Designing a minibinder against a bacterial DUF4365 domain-containing protein

The starting design is a 73-residue minibinder that lays two helices against a bacterial DUF4365 domain-containing protein. None of these binders was made or tested; all structures and binding effects are predictions.

Target sequence: MDTSQLEHIAEDHICSRLQQHGILVAKPKFDILGTDLLAFTDMKDGIKFCRIQSKGRSLLSSASSNVTIAKNHVSSGFIVFLYLVFCESDQRLYVFFESDIQQWSTNSKQKEYKLSISATTAKENLKHYEYDASKGKLIKAVIANAEASGEFHRLIYGCVSATLPPMVGAAFGTVINQND

Starting design: HRRENRQFWRRFNDEFQDVMDDYEARMAAAKADPGASRATFRQIGRDFHTSLRALLRKYLRLWPELRARQARQ

The predicted pose of the binder on its target:
């Protein structure tokens, strides 16, 4: 199963897990800043969300793999999920927040974070990142704290607004990040 | 229950795409219109925000209703 198929399977798992916490998950039509999914939860202070990138990897036929994330995609409102297939009967979902991703190694050009994955050590090395209900609560906290301060909020609506006069783009971003 | 939850997510996403598509279409039309003003673009943005808020409120309300029904089964 290729990485694209695994990433779509991972998206289904992510949506299922986050819905258990009352988190709505949307798949945007276009890929901006490595965003595969948007997650929403709270309406009292306006629209708040975080960005999710879904990664899928298989260790069935390979003893190792890696995940790379562009440094400019990473912010406090950004989360990486990793769906990892160890064997036909053993697949696991891992979640990494900004501070977790920032601990990853950097490639020689220093434009990417890289996580190296070994089939024999991954379960022990990644055990603290395995998704469980406590991680869903942390994701809700990430969304709740993603007011107007999230760079991704400005860039998503700024990218849609990047083809607008600057005053309109700023007003649109303000509406998204402020109470109506 | 898994099938119902997947259908819920799919319905939410279909409506989300409709809101995004409407916004993009209105923005494209306004950019092509030499008569469009800054007020035109601001109104498109306000309408998008209103539509997105309404959509999110709808589905944030529908989810616990679905879960309560499933729990009674």
């Amino acid at each position: 199963m290729d990485t694209s198929q695994l990433e779509h399977i991972a998206e289904d798992h992510i949506c299922s897990r986050l819905q258990q916490h009352g988190i709505l998950v949307a798949k945007p039509k276009f890929d901006i800043l490595g965003t595969d999914l948007l997650a929403f939860t709270d309406m009292k202070d306006g629209i708040k969300f975080c960005r999710i990138q879904s990664k899928g990897r298989s260790l069935l036929s390979s003893a190792s793999s890696n995940v790379t994330i562009a440094k400019n995609h990473v912010s406090s409102g950004f989360i990486v999920f990793l769906y990892l297939v160890f064997c036909e009967s053993d697949q696991r979902l891992y979640v990494f927040f900004e501070s977790d991703i920032q601990q990853w190694s950097t490639n020689s050009k220093q434009k990417e974070y890289k996580l190296s994955i070994s089939a024999t050590t991954a379960k022990e090395n990644l055990k603290h990142y395995e998704y469980d209900a406590s991680k869903g609560k942390l994701i809700k906290a990430v969304i709740a704290n993603a007011e107007a301060s999230g760079e991704f909020h400005r860039l998503i609506y700024g990218c849609v607004s990047a083809t607008l006069p600057p005053m309109v783009g700023a007003a649109f971003g303000t509406v998204i990040n402020q109470n109506d | 229950h898994r099938r119902e939850n997947r259908q819920f997510w799919r319905r939410f996403n279909d409506e989300f795409q409709d809101v995004m598509d409407d916004y993009e279409a209105r923005m494209a039309a306004a950019k092509a219109d030499p008569g469009a003003s800054r007020a035109t673009f601001r109104q498109i943005g306000r309408d998008f925000h209103t539509s997105l808020r309404a959509l999110l409120r709808k589905y944030l309300r529908l989810w616990p209703e679905l879960r309560a029904r499933q729990a009674r089964q």

The binder's first helix follows the target's L24 to A26 strand and the K27 to F30 loop. Its second helix meets target F40, M43 and I47 and reaches the target's C-terminal region. Substitutions always refer to the binder, and each mutant is built on and compared with the reference, the best design so far.

Which way does affinity move with F8W/Y23F/R42F/G45R? Downward, by prediction. Binder W8 loses the packing that phenylalanine had against target L24, and F42 only grazes target V175 where arginine rested on A171. Binder F23 and R45 both reach target Y157, the arginine with a hydrogen bond, but these gains apparently do not cover the losses. The starting design remains the reference.

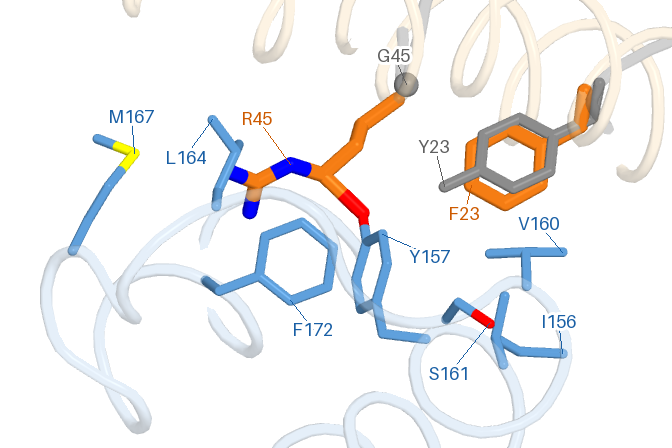
Y23F and G45R near target I156, Y157 and V160, with old side chains gray, new ones orange and target residues blue. Throughout, dashed lines are the polar contacts of just the one model drawn; only those that persist from model to model count as bonds in the text.

Would Q17D/H49D/R53I bind more weakly than the reference, or more strongly? Neither is predicted; they are roughly equal. In a shifted pose, binder D49 leaves histidine's partners, target I47, V175 and I176, and hydrogen bonds to H153. Meanwhile Q17D removes a bond to the target's K27 backbone, and R53I a salt bridge to target D180. Gains and losses may cancel, and the mutant is not kept.

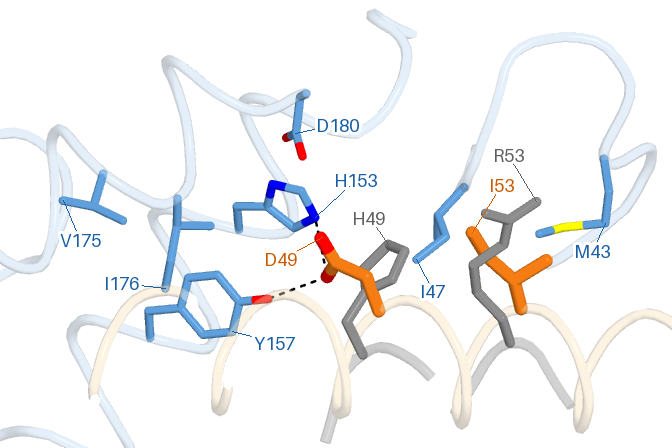
H49D and R53I with target I47, H153 and D180.

Could L52D weaken the interaction? Yes, the predicted loss is large. Binder L52, on the second helix, lies against target I47. The mutant has no reliable pose to inspect, but putting a charge in this hydrophobic contact is a plausible cause. Leucine stays.

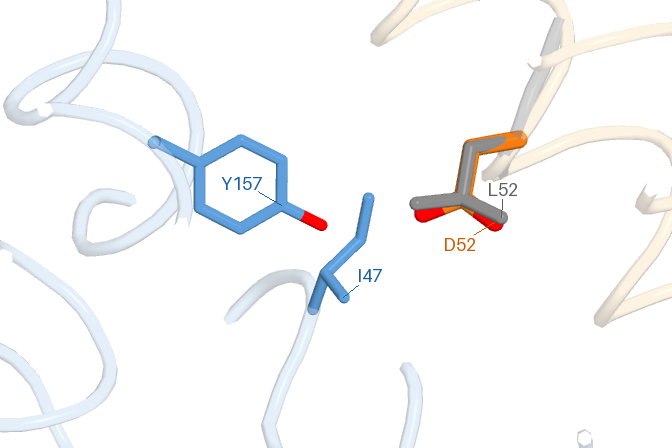
L52D overlaid on the earlier design's pose, beside target I47 and Y157.

Does M20E show enhanced affinity over the reference? Yes, its predicted affinity is higher. On the first helix, methionine touched only target F30, whereas glutamate lies along P28, K29 and F30 and hydrogen bonds to the K29 backbone. The pose shifts, binder E24 gains a salt bridge to target K29, and binder Q17 loses its backbone bond. An acid seems to suit this lysine-bearing loop, and the mutant becomes the reference.

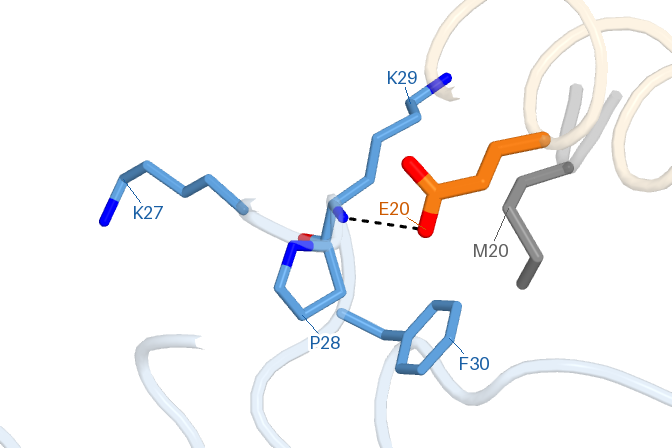
M20E beside the target loop from K27 to F30.

Does binding go down after F16L/R46S/Y59G? Yes, it is predicted to fall sharply. Binder F16 spanned target A26, P28 and F40, but leucine reaches only P28. Y59G removes a ring from target L24, and binder S46 merely brushes target Y157. The pose moves and binder W9 loses its bond to the strand. Lost aromatic packing is a likely cause, and the substitutions are dropped.

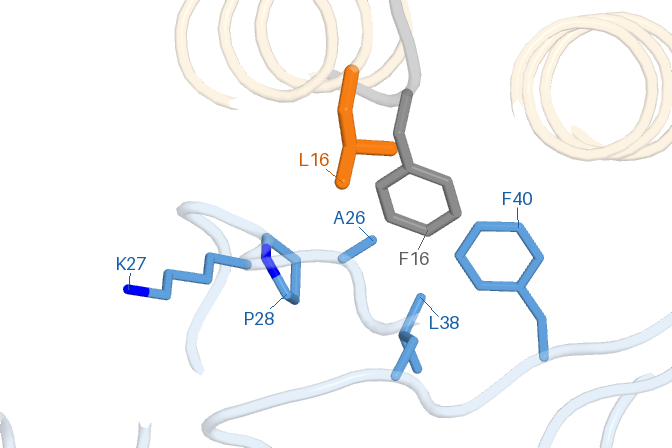
F16L with target A26, P28 and F40.

Does binding get worse or better with N13Y/H49Y/L56F/W63E? Much worse, according to the prediction, and none is retained. In the reference, binder N13 bonds to the backbone of target V25 and K27, and binder W63 to that of target Q19, while binder H49 and L56 share target I47. Lost bonds or crowding by larger rings could be responsible, but no dependable pose emerges to tell us.

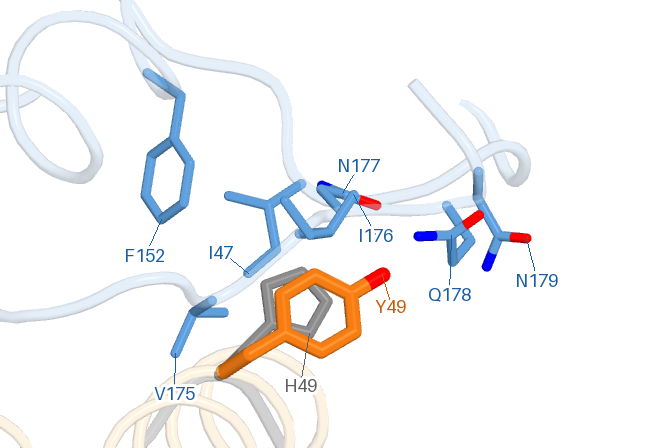
H49Y overlaid on the earlier design's pose, near target I47, F152 and I176.

In which direction does E24I/L56K/R57N/Y59V take affinity? Steeply downward in the model, so the reference stands. E24I removes a salt bridge to target K29, L56K brings a charge to the hydrophobic target pair F40 and I47, and Y59V shortens a side chain resting on target L24. Binder R57 had no stable contact to lose. With the new pose uncertain, the blame cannot be assigned.

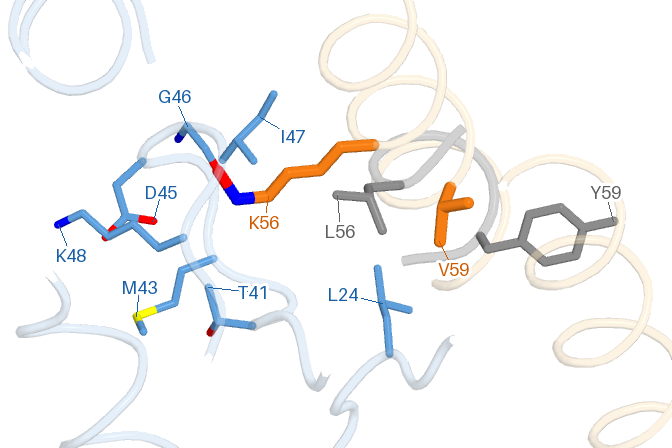
L56K and Y59V with target L24, T41 and I47.

Would F12T/F16M/K31R/F41Y be the weaker binder or the stronger? It is expected to be far weaker, and is set aside. Binder F12 and F16 together covered target L24 to A26, P28 and F40, whereas binder F41 touched only target L164 and binder K31 had no regular partner. Removing both first-helix rings is the likeliest explanation, though there is no trustworthy pose to confirm it.

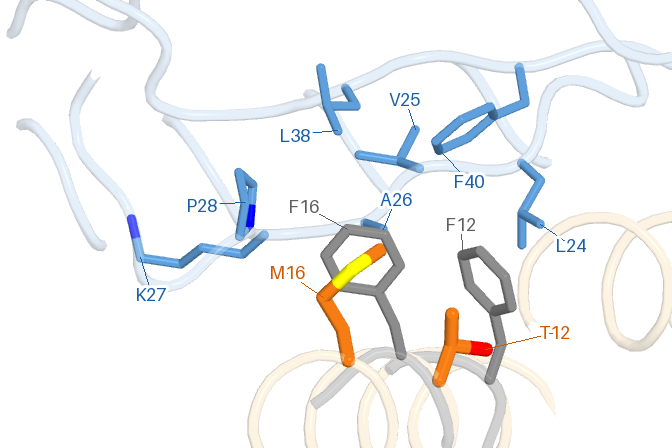
F12T and F16M with target L24, A26, P28 and F40.

Could F12H alone weaken the interaction? Yes, it is predicted to weaken it greatly, leaving no well-defined pose. Histidine keeps a ring but is smaller and more polar than phenylalanine, which probably makes it a poor cover for the nonpolar surface at target L24, V25 and A26. Phenylalanine stays.

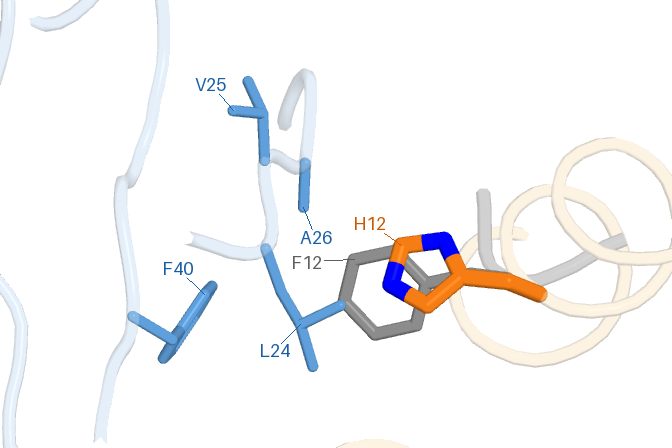
F12H with target L24, V25, A26 and F40.

Is affinity enhanced in F12M/D21Y/G45F? No, computed affinity is diminished, and the reference holds. Binder M12 keeps target L24 and V25 but trades A26 for F40, and D21Y gives up a salt bridge to target K29. Binder F45 adds packing on target V160, F172 and I176, yet the pose shifts and binder H49 and L52 leave target I47. The new patch may come at the expense of established ones.

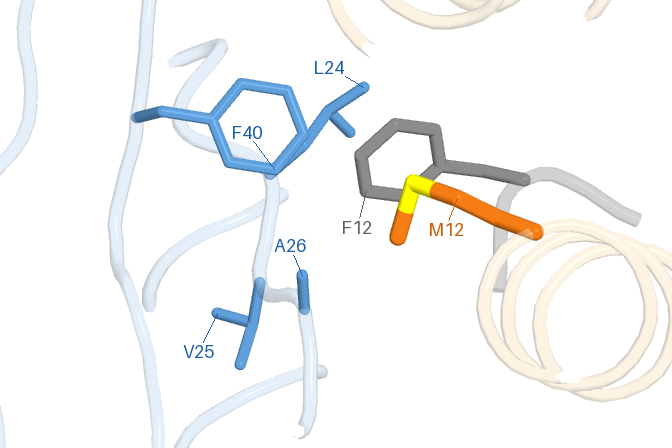
F12M beside target L24 to A26 and F40.

After L60A, does binding drop? No, it is predicted to stay about level. Leucine lay against target L24, T41 and D42, while alanine only skims L24 and D42. As the pose adjusts, binder M27 meets target V160 and binder F48 meets target F152, which may compensate. The substitution is not carried forward.

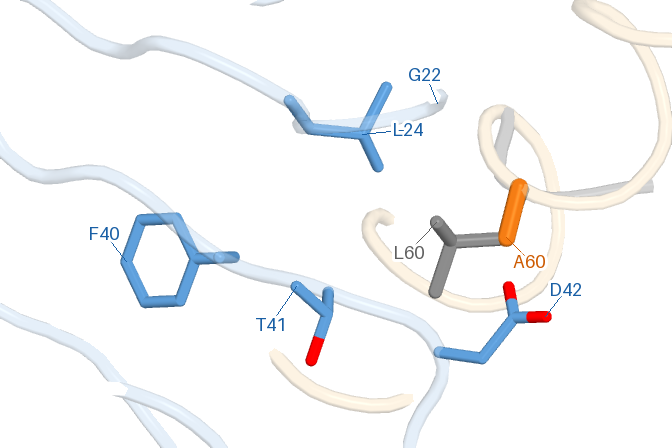
L60A with target L24, T41 and D42.

Is binding worse or better with D21E/F41M/R53I? Worse, as modelled. Binder E21 preserves the salt bridge to target K29, but M41 loses phenylalanine's contact with target L164. In the shifted pose, binder I53 hardly reaches target I47, where arginine packed, and binder H49 leaves it too. Looser packing along the second helix may explain the decline, and the reference is unchanged.

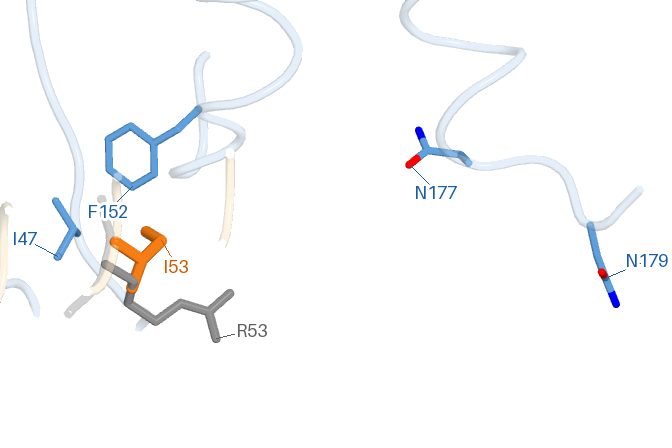
R53I near target I47 and F152.

Where does affinity go with F41Y/H49D/L60F? Upward, by prediction, and this mutant becomes the reference. Binder D49 hydrogen bonds to the backbone of target F152 and H153 and to the H153 side chain, at the start of a helix, where an acid is often well suited. Binder F60 keeps leucine's partners and adds target F40 and I47, while Y41 has no lasting contact. The pose shifts, bringing binder G45 and F48 to target H153. Since H49D also appeared in a neutral mutant, any benefit may depend on its company.

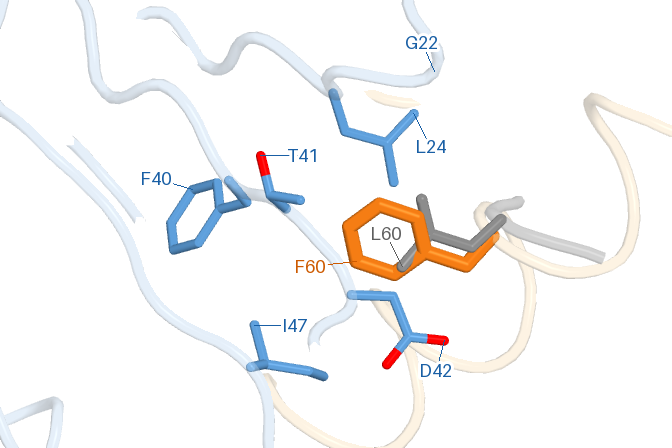
L60F among target L24, F40, T41, D42 and I47.

Would R53F bind less tightly or more tightly? Probably neither, as predicted binding is about equal. Arginine rested on target F152, and phenylalanine rests on target I47 instead. This looks like an even exchange of packing partners, and arginine stays.

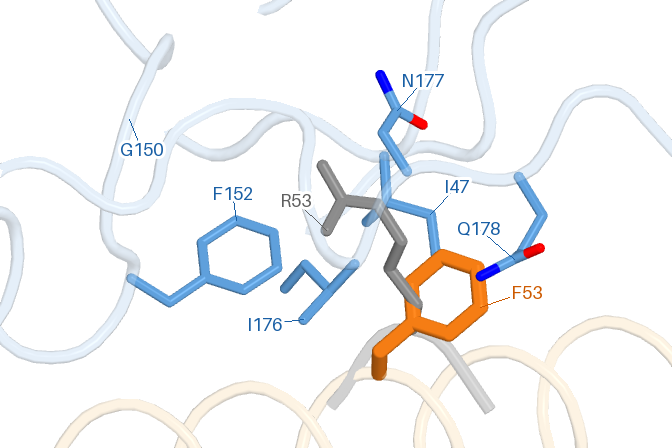
R53F with target I47, G150 and F152.

Could W9Q/N13Q/W63Q/P64A weaken the interaction? Unlikely; it is predicted to strengthen it, and all four are kept. Binder Q9 retains tryptophan's bond to the target's V25 backbone and adds one to target Q19. Binder Q63 moves from target Q19 to G22 and L24, bonding to the I23 backbone. Binder Q13 keeps the backbone bond to target K27 but not V25, and position 64 still has no stable contact. Glutamine's flexible amide may suit this strand edge, though no single substitution can be credited.

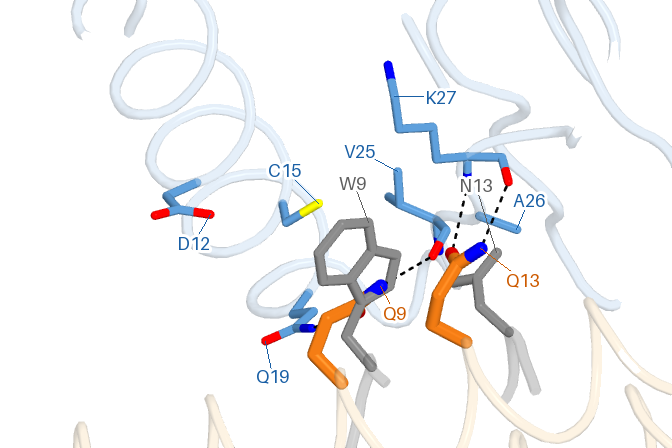
W9Q and N13Q with target C15, Q19, V25 and K27.

Does N5P/E20W/R38Q/L56V improve on the reference's affinity? No, predicted affinity is greatly diminished. Binder W20 touches target P28, F30 and L155 but lacks glutamate's bond to the K29 backbone, and binder D21 loses its salt bridge as the pose shifts. L56V keeps target F40 but loses I47, while N5P and R38Q remove only glancing contacts. A loosened hold on the loop is a plausible cause, and proline may also disturb the first helix. The mutant is discarded.

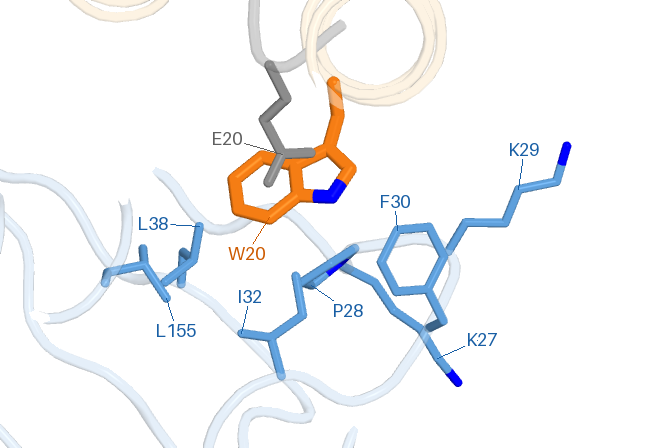
E20W with target P28, K29, F30 and L155.

The best design overall carries W9Q/N13Q/M20E/F41Y/H49D/L60F/W63Q/P64A. It is predicted to bind far better than the start, with a confidently modelled interface.

Final design: HRRENRQFQRRFQDEFQDVEDDYEARMAAAKADPGASRATYRQIGRDFDTSLRALLRKYFRLQAELRARQARQ

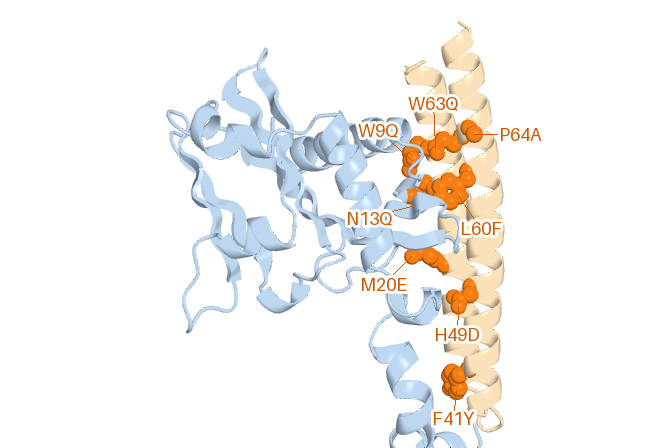
The final complex, with the target pale blue, the binder pale orange and side chains that differ from the start as orange spheres.

What does this target want from a binder? The predictions favor a hydrophobic center: binder F8, F12, F16 and Y59 over the target's L24 to A26 strand, binder L56 and F60 against target F40 and I47, and binder F48 and L52 at target F152. The evidence is cleanest for binder F12 and L52, each changed alone. Position 60 tolerates alanine, and position 53 phenylalanine.

Around that center, the predictions favor polar side chains with specific partners. These are acids at binder 20, 21 and 24 around target K29, aspartate at 49 against the helix starting at target F152, and glutamines at 9, 13 and 63 bonding to the target's backbone. Among these, only M20E is shown to help on its own. The predictions disfavor a charge at binder 52 and histidine at 12. On the weaker evidence of combined substitutions, they also argue against removing the rings at 16 and 59, replacing leucine at 56, or trading the acids around target K29 for hydrophobic bulk.